User: What surface of riboflavin synthase does this minibinder cover?
Target: MFTGIVEELGSVAGIERDGGSARLRVACRTVLADTGVGDSVNVNGCCLTATRIDPAEGFTADLMGETLDRTALGVLAPGDPVNLERSVPANGRLGGHLVQGHVDAVATVEEVADLGTWTRMTIRAPADLRPYLVEKGSVTVDGVSLTVAELGGDTFALGLIPHTLSVTTLGRRAAGDPVNLEADVIAKYVERMLRAGTPTPYDAPDAFRGTVADTAPTSRQEDAQP
Starting binder: FSYLSVLRRIVRLLRQRRYQDVRAVLVRYFPPEVMSEPMAELIRDIDNGEVTEEDLRFYIEFFEALADRMEKMMKQRGLDVSQ

Backbone model:
């Protein structure tokens, strides 16, 4: 799990394609401190497994064909900047919002307007993500937790301060650039309830509904709580 | 009567530590297509008698976040939230 608070702006050291998949090499320093083989790292909003660690230079991750086809990672080239975040530890703090590192869609930056003390970025939202966007709600863009400042017909706008621009890829994005989007999981849960309509009682014996707890992944750190 | 009112009711019952009532509401109104992972975890914790104070704070925050977001989304779509 991630927070959408970028820890490091790394770069692509190389990307080597092989049979519809690829091997991504990432140059970085900060995130290596606690990263071992098998650990997850968020790269521009995509949760990747580190398969090799080079302590002086960075890490390597494998990209499956679906990742290449369905995310903006497929257009990365050597020298490109990437947003990096390590997975949240068991005693983690929750800056930003809950971020899974599962890209829901690739979107396009429509406009970047420098307004002096802040920058307005307008992104064209794919139709299937629009139900999950709300003014003052959260969204993840290239792994960065952001607030929707304004919601248009088929776009949304972000207010970006100079710090965010300097320490993330968002300071280097221009109109036409692809970005990875992840909707807020709270919005996904709410949308499921809204689509279900008016709640209706249902008389299921608890024993015959197949204990819902047995089918749900355990995401809480029960033993780590204070 | 809406999911918004149901979510707000769950928050009130959690604050009162009325866990069997929370469980009954979850099972009755949240079929598998709307059941979320944290709701299923809460049912398991109640059934095991293992709702800690930290769990309680997390679940209250979770259901409040759901209710607050639902209200915003309903208002954005022109739906009535005063019911």
């Amino acid at each position: 799990m991630f927070t959408g608070i970028v820890e490091e702006l790394g770069s692509v050291a190389g990307i080597e394609r092989d049979g519809g998949s690829a091997r991504l090499r990432v140059a970085c320093r900060t995130v290596l401190a606690d990263t071992g083989v098998g650990d997850s790292v968020n790269v521009n909003g995509c949760c990747l497994t580190a398969t090799r660690i080079d302590p002086a230079e960075g890490f390597t991750a494998d990209l499956m064909g679906e990742t290449l086809d369905r995310t903006a990672l497929g257009v990365l080239a050597p020298g490109d900047p990437v947003n990096l975040e390590r997975s949240v530890p068991a005693n983690g703090r929750l800056g930003g919002h809950l971020v899974q590192g599962h890209v829901d869609a690739v979107a396009t930056v429509e406009e970047v307007a420098d307004l002096g003390t802040w920058t307005r970025m307008t992104i064209r939202a794919p139709a299937d993500l629009r139900p999950y966007l709300v003014e003052k709600g959260s969204v993840t863009v290239d792994g960065v937790s952001l607030t929707v400042a304004e919601l248009g017909g088929d776009t949304f706008a972000l207010g970006l301060i100079p710090h965010t621009l300097s320490v993330t890829t968002l300071g280097r994005r221009a109109a036409g650039d692809p970005v990875n989007l992840e909707a807020d999981v709270i919005a996904k849960y709410v949308e499921r309830m809204l689509r279900a309509g008016t709640p209706t009682p249902y008389d299921a014996p608890d024993a015959f509904r197949g204990t819902v707890a047995d089918t749900a992944p355990t995401s809480r750190q029960e033993d780590a709580q204070p | 009567f809406s999911y918004l009112s149901v979510l707000r009711r769950i928050v009130r019952l959690l604050r009162q530590r009325r866990y069997q009532d929370v469980r009954a509401v979850l099972v009755r109104y949240f079929p598998p297509e709307v059941m979320s992972e944290p709701m299923a975890e809460l049912i398991r914790d109640i059934d095991n008698g293992e709702v800690t104070e930290e769990d309680l704070r997390f679940y209250i925050e979770f259901f409040e976040a759901l209710a607050d977001r639902m209200e915003k989304m309903m208002k954005q779509r022109g739906l009535d939230v005063s019911q």

Advisor: It covers a largely hydrophobic helix running from I186 to L194, the neighbouring stretch around V134, and a loop from P199 to Y202. Residues numbered up to 83 in this discussion are the binder's; higher ones are the target's. All structures and outcomes are computed, with designs judged at the predicted interface, and nothing is measured.

User: What happens with S36->A and R69->T? Loop residue S36 touches Y189, while R69, in helix 4, contacts V134, I186, A187 and V190 and forms a salt bridge with D184.

Advisor: This mutant outperforms the start in silico and becomes the template. A36 keeps Y189, and T69 keeps I186, A187 and V190. The binder shifts, bringing K72 against V134. Compact threonine may suit this nonpolar patch, but either change could be responsible.

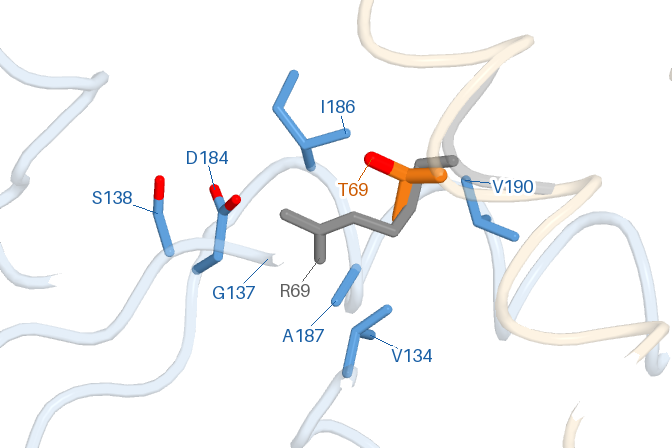
R69->T near target D184, I186 and V190, with the old side chain gray, the new one orange and target residues blue. These views use one predicted model apiece and draw its polar contacts as dashes; some don't hold up in repeat predictions, and the text doesn't count them.

User: And I43->V with L66->V? I43, in helix 3, makes no lasting contact; L66, in helix 4, meets I186, Y189 and M193.

Advisor: The pair is predicted to be neutral, so the template stays. Shorter V66 loses Y189 and A65 loses I186, suggesting that this edge tolerates some trimming.

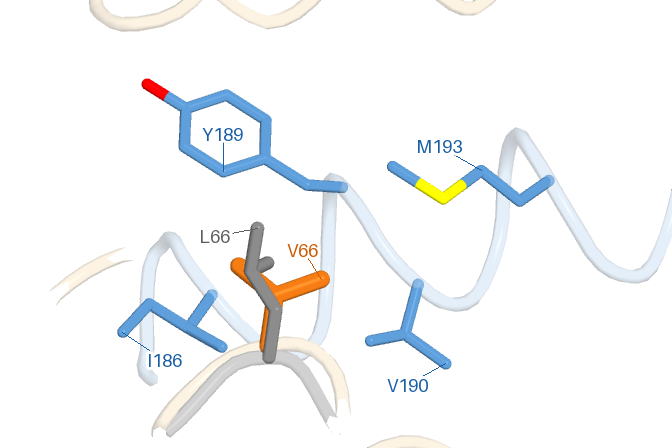
L66->V beside target I186, Y189 and M193.

User: What about F1->W and F58->Y? Terminal F1 rests on P199, and F58, in helix 4, on N91 and L94.

Advisor: Predicted affinity rises, and both changes join the template. In a shifted pose, W1 reaches P226 as well as P199, Y58 lies against R93, and V6 gains P199, though K72 loses a hydrogen bond to the K136 backbone. Broad rings suit proline and arginine surfaces, which may explain the joint gain.

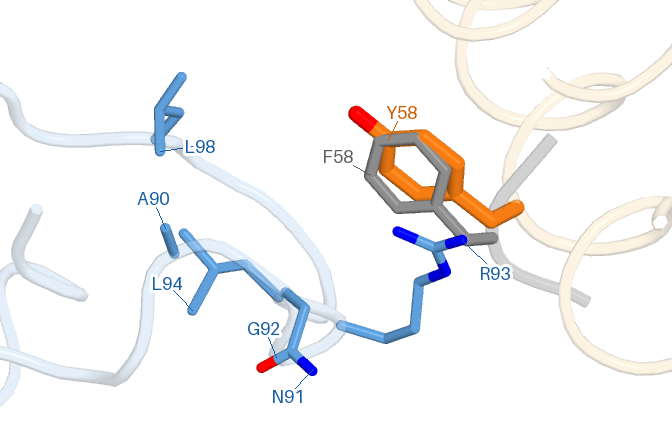
F58->Y near target N91, R93 and L94.

User: Suppose W1->P comes with M70->A. W1 touches P199 and P226; M70, in helix 4, covers V190, M193 and L194.

Advisor: The score is about level, and the template stands. The binder moves, P1 only grazes T198 and P199, and A70 retains just V190. V6 and L7 lose contact, while R77 gains L194. The contacts do not explain why these losses cost so little.

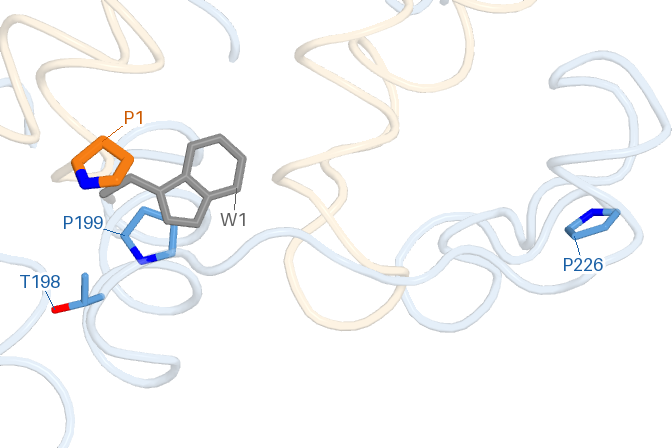
W1->P near target T198, P199 and P226.

User: How do W1->Y and T69->M fare? W1 sits on those prolines, and T69 on I186, A187 and V190.

Advisor: Predicted affinity holds steady, so neither is kept. Y1 touches P199 and P217 and hydrogen-bonds to the P199 backbone, while M69 adds V134. Both positions seem to accept alternatives.

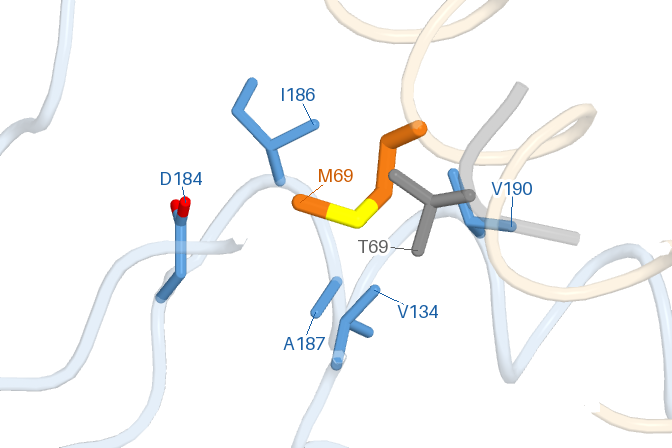
T69->M among target V134, I186, A187 and V190.

User: What if W1->P, again replacing the ring on the prolines, accompanies V27->L? V27, in helix 2, brushes Y202.

Advisor: The mutant matches the template in silico without replacing it. Neither new residue holds a contact, and V6, L7 and Y29 lose P199, M193 and T200 respectively. Tryptophan therefore looks dispensable.

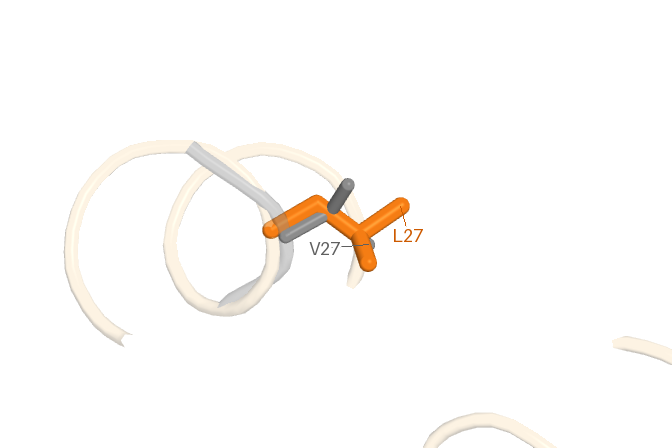
V27->L, with the old binder overlaid on the new pose and no target residue near enough to draw.

User: What do R9->H and M73->E do? R9, in helix 1, skims Q225; M73, in helix 4, nestles among V134, A187, V190, E191 and L194.

Advisor: Predicted affinity falls sharply, and both are discarded. H9 makes no stable contact, and E73 keeps only L194. As the binder shifts, F30 loses M193 and Y58 loses R93, although K72 gains K136. The likely cause is a negative charge in a greasy pocket beside E191, but that change is not isolated.

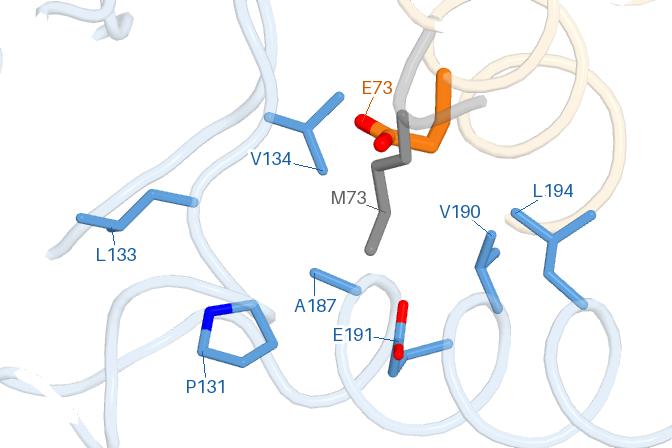
M73->E among target V134, V190, E191 and L194.

User: And S2->H with Y29->K? Loop residue S2 grazes P199, while Y29, in helix 2, lies along P199, T200 and P201.

Advisor: Together they are predicted to be neutral, leaving the template in place. Both new residues lose touch with the target, as V6 does with P199 and R28 with P201. Contact with this loop may matter little.

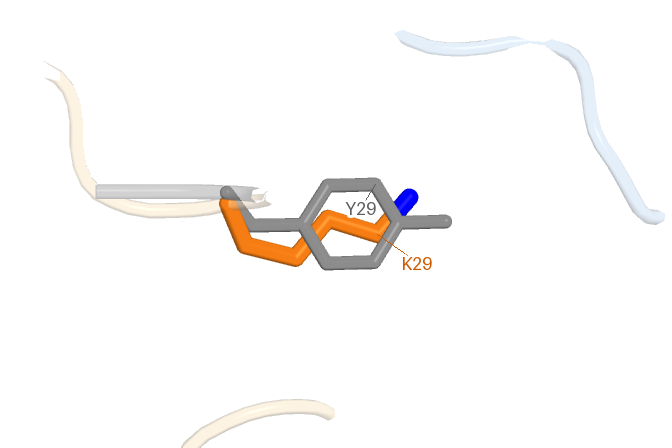
Y29->K, with the old binder overlaid on the new pose and no target residue within drawing range.

User: Consider R18->L and Q76->L. Loop residue R18 has no regular target partner; Q76, in helix 4, hydrogen-bonds to the backbone of L133 and E135.

Advisor: This mutant is inferior by the score and is dropped. L18 stays clear of the target, and L76 meets L151. Leucine's side chain cannot form hydrogen bonds, so the cost probably comes from leaving that backbone without its partner.

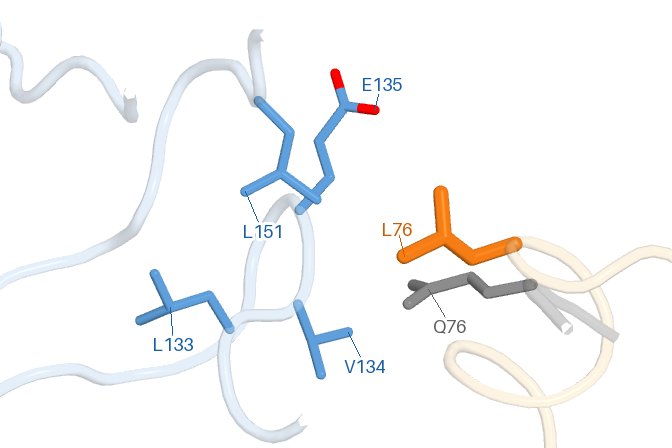
Q76->L near target L133, E135 and L151.

User: What of E54->H and M73->L, both in helix 4? E54 makes no consistent contact, and M73 fills the pocket between V134 and L194.

Advisor: Predicted affinity is essentially unchanged, as is the template. H54 hydrogen-bonds to the R93 backbone, and L73 keeps V134, V190 and L194. Set against glutamate, leucine suggests that nonpolar character matters more than exact shape.

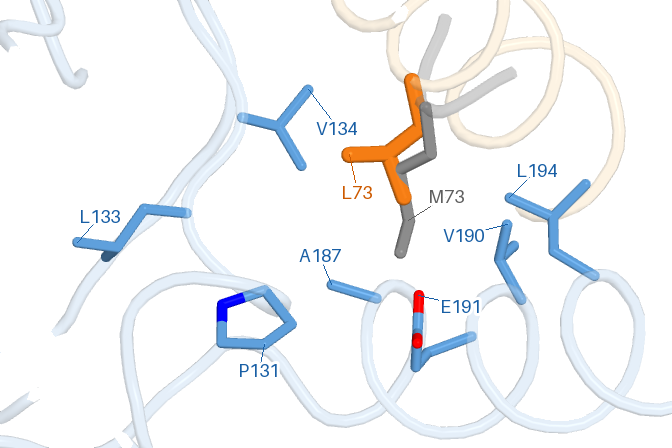
M73->L among target V134, V190 and L194.

User: How about R28->A with F62->L? R28, in helix 2, touches P201 and pairs backbone to backbone with Y202; F62, in helix 4, contacts I186 and Y189.

Advisor: The result is a tie by the score, so the template remains. A28 only brushes T200 and P201, and L62 skims I186. The pose shifts, and P31 and P32 leave Y202. New backbone hydrogen bonds, from W1 to Q221 and M35 to R192, may compensate.

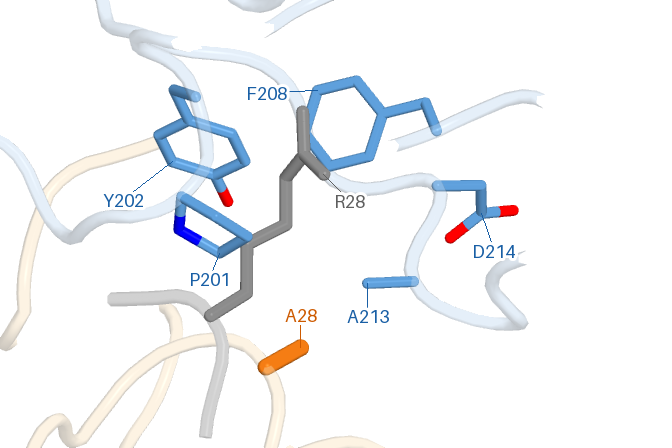
R28->A near target P201 and Y202.

User: Do S5->D and R44->E matter? These residues, in helices 1 and 3, have no persistent target contacts.

Advisor: They are predicted to be neutral and are not adopted. Neither acidic replacement engages the target, which probably explains the tolerance.

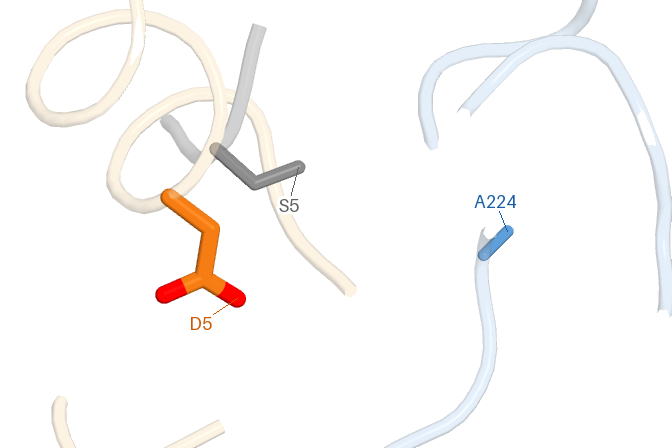
S5->D near target A224.

User: And S5->G with R28->S? S5 is off the interface, while R28 holds P201 and the Y202 backbone.

Advisor: The mutant performs on a par with the template, which stays. S28 loses P201, and V6, Y29 and P32 shed loop contacts. The bond to Y202 survives, presumably because it uses only backbone atoms.

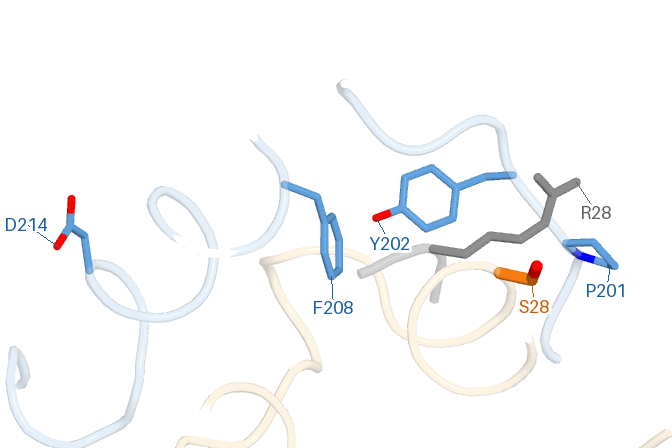
R28->S beside target P201 and Y202.

User: What follows from D21->L with Q76->L? D21, in helix 2, has no stable partner on the target; Q76 bonds to the L133 and E135 backbone.

Advisor: It underperforms in silico and is set aside. L76 merely grazes V134, and L7 loses M193. Q76->L has now fared poorly with different non-contacting companions, strengthening the inference that glutamine's hydrogen bonds matter.

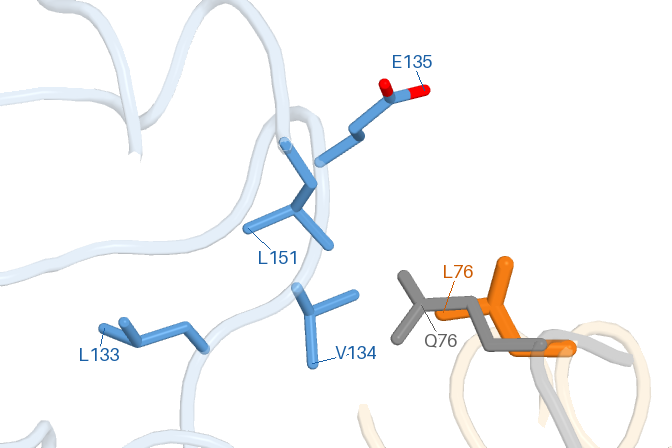
Q76->L near target L133, V134 and E135.

User: What about Q16->H and R28->L? Q16, in helix 1, is off the interface, and R28 meets P201 and Y202.

Advisor: Predicted affinity is comparable, so the template is retained. H16 stays out of contact, and L28 loses P201 but preserves the Y202 backbone bond. Arginine appears unnecessary here.

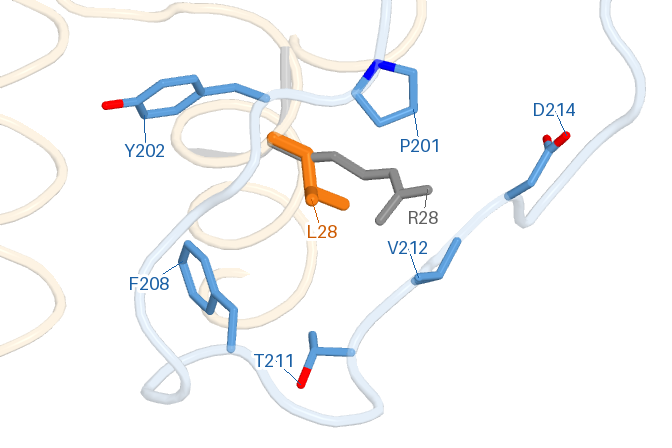
R28->L beside target P201 and Y202.

User: Which design is best overall?

Advisor: The template carrying F1->W, S36->A, F58->Y and R69->T. Its predicted affinity is far higher than the start's, and its modelled interface is confident.
Sequence: WSYLSVLRRIVRLLRQRRYQDVRAVLVRYFPPEVMAEPMAELIRDIDNGEVTEEDLRYYIEFFEALADTMEKMMKQRGLDVSQ

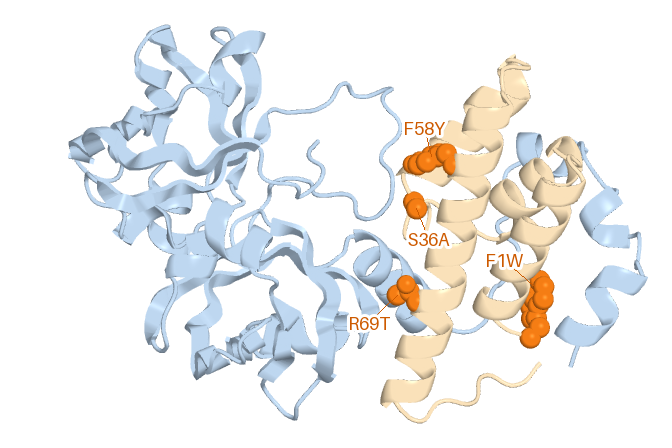
The final complex, with the target pale blue, the binder pale orange and side chains differing from the start as orange spheres.

User: So what does this target want from a binder?

Advisor: The predictions favor a nonpolar face on binder helix 4, with positions 62, 66, 69, 70 and 73 covering the target helix from I186 to L194. Several tolerate smaller side chains, and 73 accepts methionine or leucine. Beside this face, they favor glutamine at 76 for the L133 and E135 backbone; R77, never varied, pairs with E191.

Tryptophan at 1 with tyrosine at 58, and alanine at 36 with threonine at 69, are favored as pairs, although 1 and 69 accept substitutes. Positions 28 and 29, on the target's proline-rich loop, are forgiving. The changes to avoid, by these predictions, are leucine at 76 and especially an acidic side chain at 73.